Student: How does a nanobody grip a site where charged and polar side chains sit among exposed aliphatic and aromatic ones? The site lies on the ribonuclease P protein component from Spiroplasma, where a helix and a loop meet several strands.

The target sequence is MKKKYIVKKNHEFQEIIGLRVFIKTDPYYIYFRKNNLNYPRFGISVGKKLGNAVLRNKVRRQIRSMITIDPNLNIQGYDYIIIVKKNYFKNSYFINKEVLLKNLKK

The starting nanobody is QVQLQESGGGLVQAGGSLRLSCAASAAISSFKFVGWYRQAPGKERAAAAAANSSGRTFAADSVKGRFTISRDNAKNTVYLQMNSLKPEDTAVYYCAATYDYYGPYDYWGQGTQVTVSS

Predicted starting complex, target first:
């Protein structure tokens, strides 16, 4: 995933989380906030209680691969923070991808 | 385990002010976020204000400039100062707190009624 689509800094995460208003799904909490860009940005958080660093990095790579940034996707200029929940590991990659993409098209 | 108790609600005229308090049974300096939610009759509970552990505050657009969240760590109390109250601010107000940076709030108060008459 290209660098311009990534929310990296902790203070940006905190700003997007802000009032702690999110979409609750089985594998994720999804925070979002309108940005002033013509494209979306994504931050991915996998908590330490979900596994060791190898597992957490694997999950981040999987979620990055689920997110396809395409000019034709009609995803408005929003910043997203994707918080992974334990139930992520109970679902297939395909189910987790389907849930994620369903909640990015607003 | 952690208990939150709101107080300070009541009836107030439009344009008036109220200060809500939320007493915590644990040290509030340990929470990553504290916040205030409100639920008007027939509506979903909505966030009004929040503060993170670094002291940064956030407010919903509908209350921005009128509501201020604050903490008193010595008293283990979170406050919501509500100024320039409007009838649409009528709701049950809930205090919430969490030790988690990213998840939903873990602890909730029972709520306190605020009624703003025109």
């Amino acid at each position: 995933m290209k660098k311009k689509y990534i929310v990296k800094k902790n203070h940006e995460f905190q700003e997007i989380i802000g009032l702690r208003v999110f979409i609750k799904t089985d594998p994720y909490y999804i925070y979002f906030r309108k940005n002033n860009l013509n494209y979306p940005r994504f931050g991915i958080s996998v908590g330490k209680k979900l596994g060791n660093a190898v597992l957490r990095n694997k999950v981040r790579r999987q979620i990055r691969s689920m997110i396809t940034i395409d000019p034709n996707l009609n995803i408005q200029g929003y910043d997203y923070i994707i918080i992974v929940k334990k139930n992520y590991f109970k679902n297939s990659y395909f189910i987790n991808k389907e849930v994620l993409l369903k909640n990015l098209k607003k | 385990q952690v208990q939150l108790q709101e107080s300070g609600g009541g009836l107030v005229q439009a344009g008036g002010s109220l200060r809500l308090s939320c007493a915590a049974s644990a040290a509030i300096s340990s929470f990553k976020f504290v916040g205030w939610y409100r639920q008007a009759p027939g509506k979903e509970r909505a966030a009004a204000a929040a503060a993170n552990s670094s002291g940064r505050t956030f407010a919903a657009d509908s209350v921005k400039g009128r509501f201020t969240i604050s903490r008193d760590n010595a008293k283990n109390t979170v406050y919501l100062q509500m100024n320039s109250l409007k009838p649409e601010d009528t709701a049950v107000y809930y205090c919430a707190a969490t030790y988690d940076y990213y998840g939903p709030y873990d602890y909730w108060g029972q709520g306190t009624q605020v009624t703003v008459s025109s």

Tutor: It has to cover the greasy surfaces while leaving polar groups with partners or access to water. Every structure and binding effect we discuss is predicted by computation, not measured. Numbering runs sequentially along each chain, without an antibody scheme.

Student: What does R to V at position 56, in the binder's CDR2, do?

Tutor: That mutant comes out behind the starting design in the prediction. The arginine forms a salt bridge with E15 on the target's helix, and with valine the complex cannot be placed reliably. A short, uncharged side chain probably lacks the reach and polarity this spot favors. The starting design remains the running best.

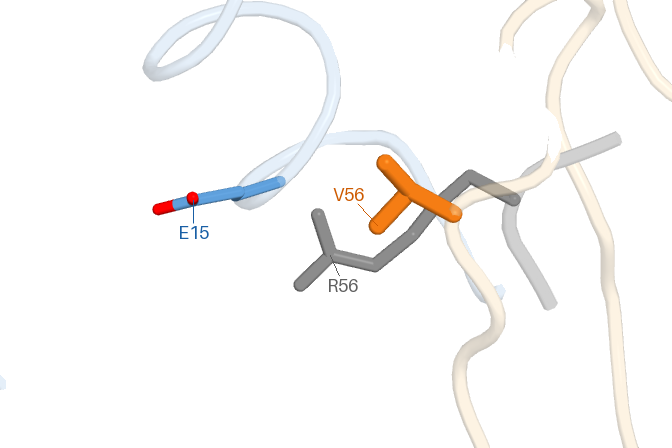
R to V at binder position 56 beside target E15, with the old side chain gray, the new one orange and the target's residues blue. Dashes in these pictures mark polar contacts in a single prediction; the text follows the consensus of the predictions, so the two can differ.

Student: And A to L at position 50, also in CDR2?

Tutor: It falls far behind in the prediction, so alanine stays. The alanine's methyl group rests against L19 in the target's loop, while the mutant has no dependable modelled arrangement. Leucine is chemically compatible with that neighbor, so the likely trouble is a lack of room.

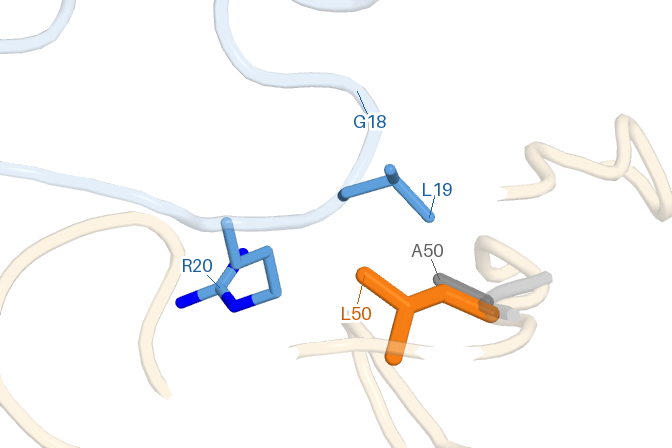
A to L at binder position 50, laid onto the earlier design's pose, with target G18, L19 and R20.

Student: What about F to E at position 33, in CDR1?

Tutor: The prediction puts it far behind the running best. The phenylalanine ring lies against the target's R20, and the glutamate mutant yields no trustworthy complex. Glutamate can pair with arginine in principle, but here that apparently cannot replace a broad, nonpolar face.

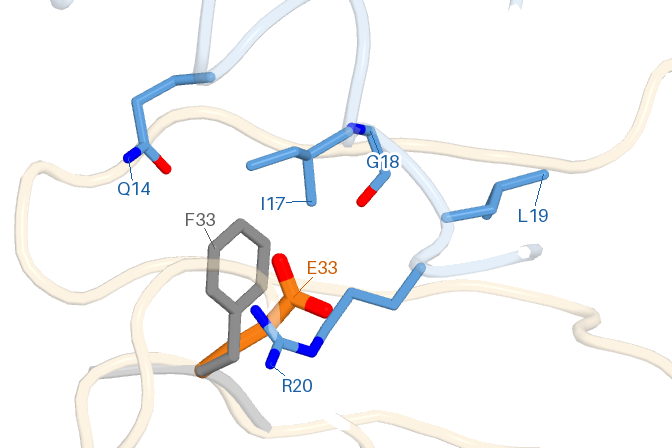
F to E at binder position 33, laid onto the earlier design's pose, with target Q14, I17, G18, L19 and R20.

Student: How does F to L at position 33 fare?

Tutor: It comes out behind in the prediction, though by less than glutamate. Its placement is also uncertain, so there are no new contacts to read. Keeping the side chain hydrophobic seems to help, but a flat ring may fit the target's R20 better than a branched one does. Phenylalanine stays.

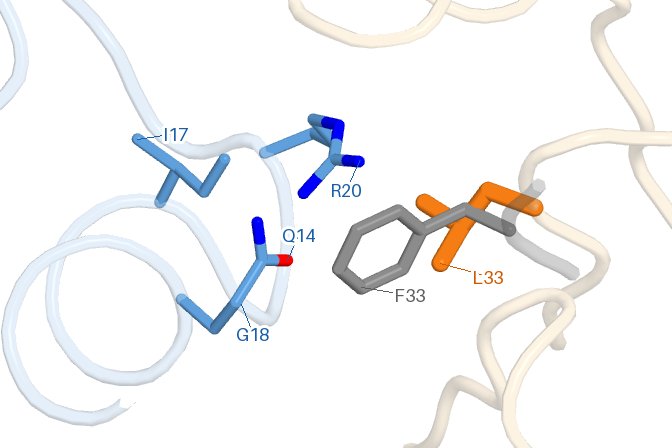
F to L at binder position 33, with target Q14, I17, G18 and R20.

Student: What happens with D to N at position 100, in CDR3?

Tutor: This mutant comes out ahead in the prediction and becomes the running best. Both residues make a backbone hydrogen bond to the target's R20, so the change removes a negative charge while preserving shape and that link. Elsewhere, the binder's Y102 gains contact with the target's Y31, and the binder's K64 comes near the target's R33, a potentially unfavorable meeting of like charges. A neutral amide may let the loop settle better, although the contacts at position 100 do not show why.

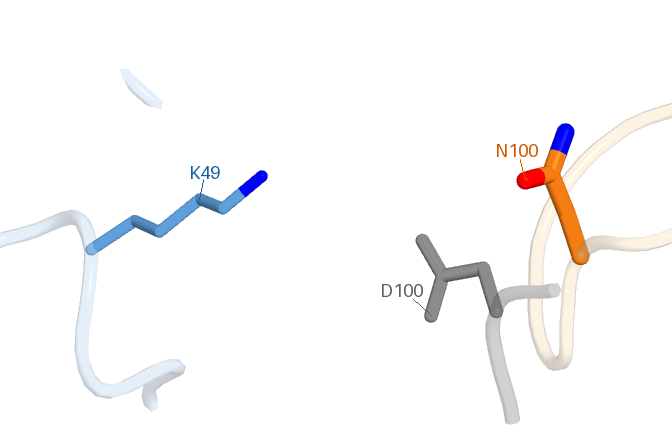
D to N at binder position 100, with target K49.

Student: With N100 carried forward, what does Y to K at position 105, in CDR3, do?

Tutor: It lands far behind in the prediction and is dropped. The tyrosine leans on the target's R20, whereas lysine leaves the binding geometry unresolved. Replacing an aromatic face with a positive charge beside arginine plausibly both removes packing and adds repulsion.

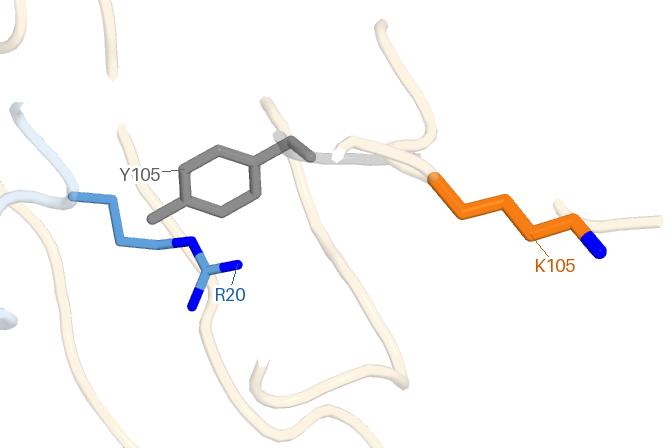
Y to K at binder position 105, laid onto the earlier design's pose, with target R20.

Student: And N to R at position 52, in CDR2?

Tutor: It comes out about level in the prediction. Asparagine only grazes the target's Q14, and arginine forms a hydrogen bond to it. That bond may merely repay the cost of ordering a flexible side chain and displacing water. The running best keeps asparagine.

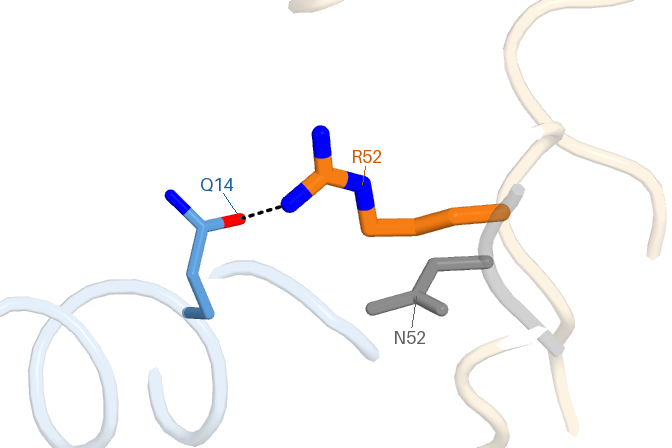
N to R at binder position 52, with target Q14.

Student: What does F to E at position 33 do now that the binder carries N100?

Tutor: Again the mutant is far behind in the prediction. In the running best, the ring covers the target's G18 and R20, and with glutamate no reliable complex emerges. The change in CDR3 does not appear to make this CDR1 ring dispensable, and it is retained.

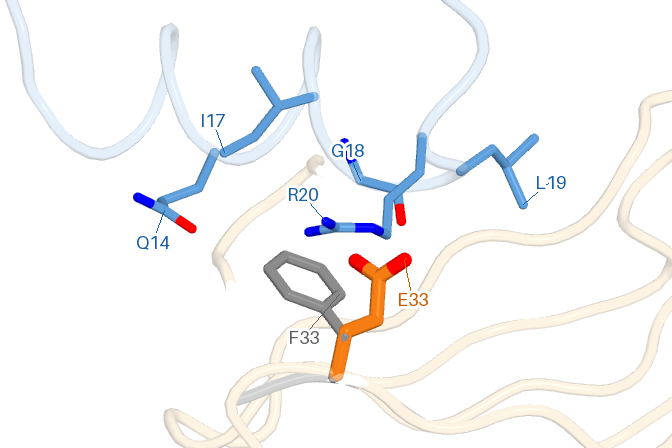
F to E at binder position 33, laid onto the earlier design's pose, with target Q14, I17, G18, L19 and R20.

Student: How about F to L at position 58, in CDR2?

Tutor: That one trails far behind in the prediction, so phenylalanine remains. Its ring spreads over the target's Q14, E15, G18 and L19, where the helix runs into the loop. The leucine mutant cannot be positioned with confidence. Because glycine has no side chain, it leaves a shallow surface that a broad ring probably covers better.

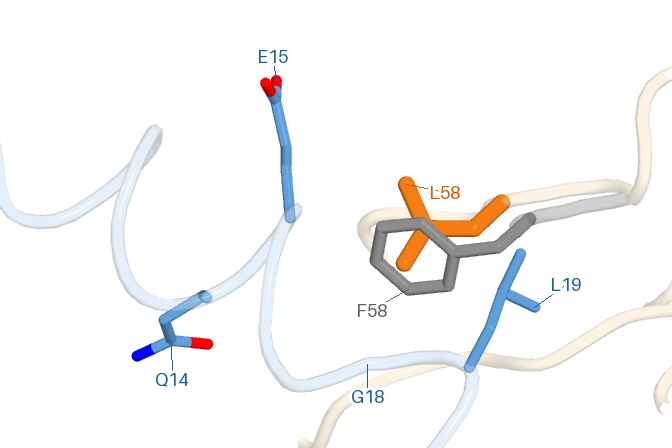
F to L at binder position 58, with target Q14, E15, G18 and L19.

Student: What comes of Y to L at position 105?

Tutor: The prediction places it behind the running best, less severely than lysine. Where tyrosine lies against the target's R20, leucine hardly reaches it. Around the target's L19, the binder's F33 gains contact and its Y37 gains a hydrogen bond to the backbone, while its A50 loses contact. The binder's R56 also loses a hydrogen bond to the backbone of target H11, and binder K64 moves away from target R33. Both changes at position 105 suggest that R20 prefers an aromatic neighbor, and tyrosine stays.

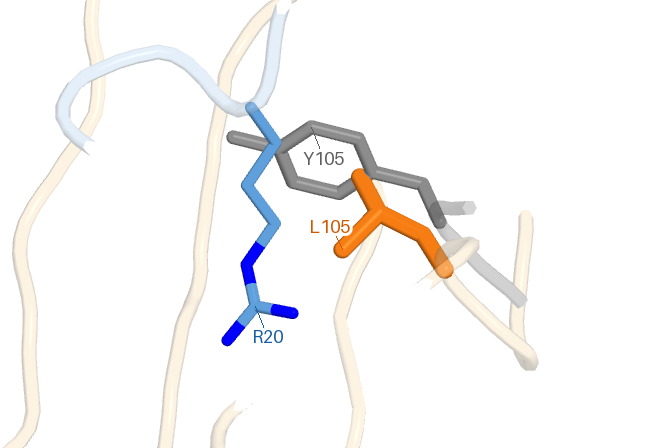
Y to L at binder position 105, with target R20.

Student: And Y to Q at position 101, in CDR3?

Tutor: The mutant and the running best are roughly even in the prediction, and the change is not adopted. Either residue makes a backbone hydrogen bond to the target's R20. That bond needs no ring, which may explain the tolerance.

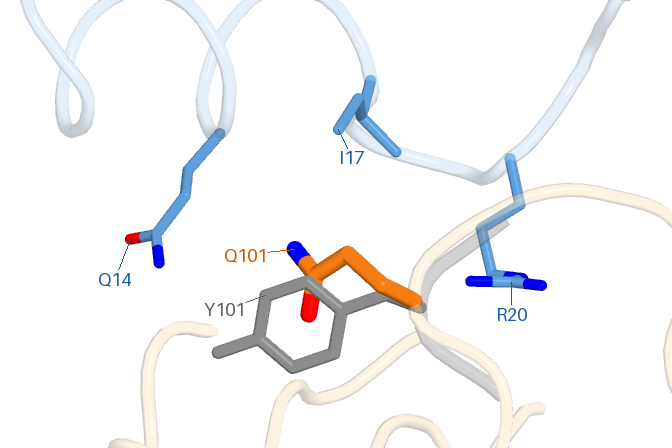
Y to Q at binder position 101, with target Q14, I17 and R20.

Student: What about T to S at position 98, in the same loop?

Tutor: Serine comes out ahead in the prediction and joins N100 in the running best. Both threonine and serine only brush the target's R20. Elsewhere, binder Y101 gains contact with target Q14, and binder A50 loses contact with target L19. Removing a methyl group might let CDR3 adjust, but the direct contacts do not explain the gain.

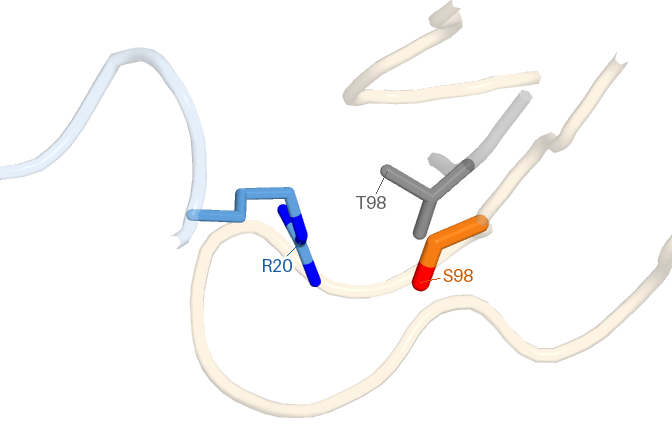
T to S at binder position 98, with target R20.

Student: How does N to D at position 52 compare with that design?

Tutor: It moves ahead in the prediction, so the running best now carries D52 too. Like asparagine, aspartate makes only glancing contact with the target's Q14. Binder Y102 gains contact with target Y29, while binder Y101 no longer packs against Q14. A negative charge might suit this lysine-rich target, but arginine here is level with asparagine, so charge alone is an incomplete explanation.

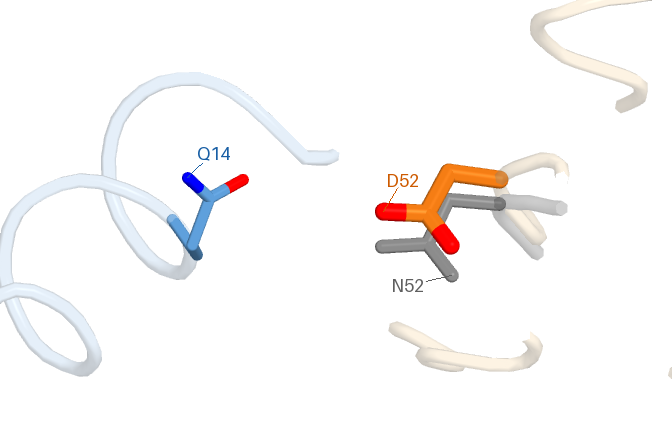
N to D at binder position 52, with target Q14.

Student: What does G to E at position 103, in CDR3, do?

Tutor: It comes out far behind in the prediction, and glycine is kept. Glycine makes backbone hydrogen bonds to the target's R20 and Y31, while the mutant has no credible docked arrangement. An added side chain probably crowds this close approach or disfavors the backbone shape those bonds need.

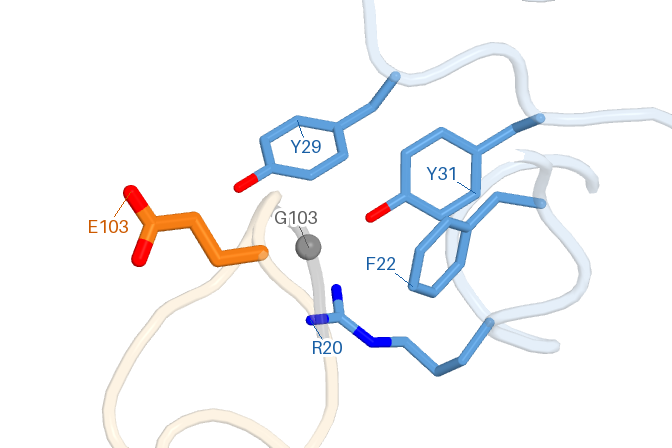
G to E at binder position 103, with target R20, F22, Y29 and Y31.

Student: And F to W at position 33?

Tutor: In the prediction, tryptophan ends up far behind. It keeps phenylalanine's contacts with the target's G18 and R20 and adds I17. Binder K64 also gains a salt bridge with target E15, and binder Y101 meets target Q14. However, binder F58 loses target G18, and binder Y102 loses both its contact with target F13 and its backbone hydrogen bond to target R20. The larger ring seems to make room at its neighbors' expense, so phenylalanine stays.

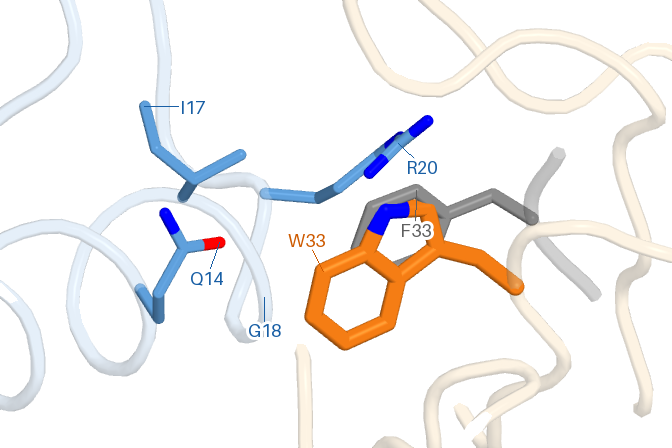
F to W at binder position 33, with target Q14, I17, G18 and R20.

Student: What about Y to E at position 102, in CDR3?

Tutor: That mutant is far behind in the prediction and is set aside. The tyrosine nestles among the target's F13, I17, Y29, Y31 and I83, between helix and strands, and makes a backbone hydrogen bond to target R20. Glutamate gives no reliable placement. It likely fills this largely hydrophobic patch poorly, and burying its charge would be costly.

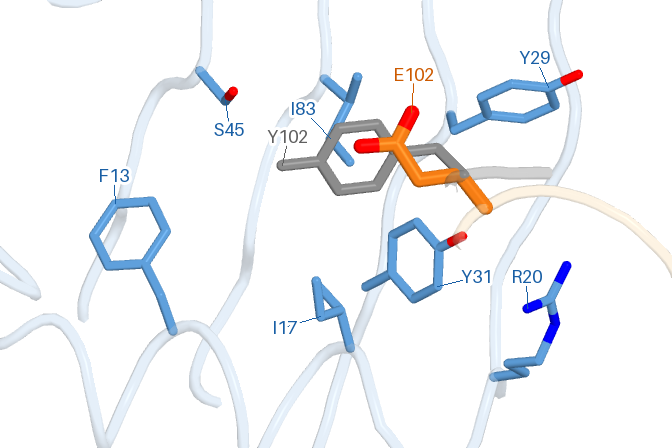
Y to E at binder position 102, with target F13, I17, R20, Y29, Y31, S45 and I83.

Student: Which design is best overall?

Tutor: The one combining D to N at position 100, T to S at position 98 and N to D at position 52. It comes out far ahead of the start in the prediction, with a confidently modelled interface.

Its sequence is QVQLQESGGGLVQAGGSLRLSCAASAAISSFKFVGWYRQAPGKERAAAAAADSSGRTFAADSVKGRFTISRDNAKNTVYLQMNSLKPEDTAVYYCAASYNYYGPYDYWGQGTQVTVSS

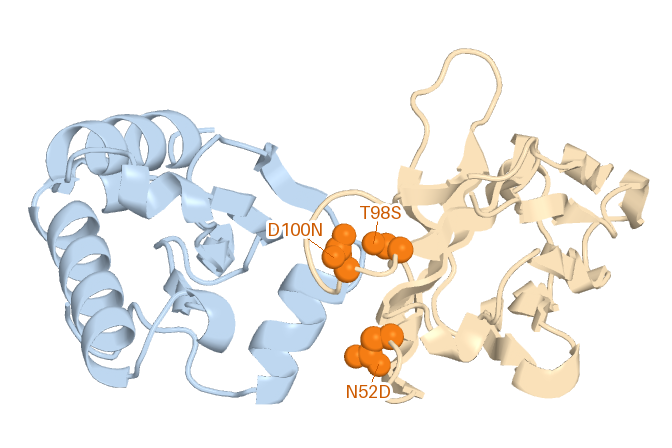
The whole final complex, with the target pale blue, the binder pale orange and the side chains that differ from the start as orange spheres.

Student: So what does this target want from a binder?

Tutor: The predictions favor surrounding the target's R20 with aromatic rings at binder positions 33 and 105, and with backbone hydrogen bonds from binder positions 100 to 103. They favor the binder's Y102 in the hydrophobic patch and its F58 across the end of the helix. Its P104 rests on target F22 and Y29, and its framework A47 on target L19, though no mutant tests either.

Elsewhere on the binder, they favor small residues at 50 and 103, and arginine over valine at 56, although in the final model that arginine lies against target Q14 instead of pairing with E15. The predicted gains come from subtle changes to serine at 98, asparagine at 100 and aspartate at 52. The things to avoid are replacing the rings at 33, 58, 102 or 105 with charged or aliphatic side chains, and adding bulk at 33, 50 or 103.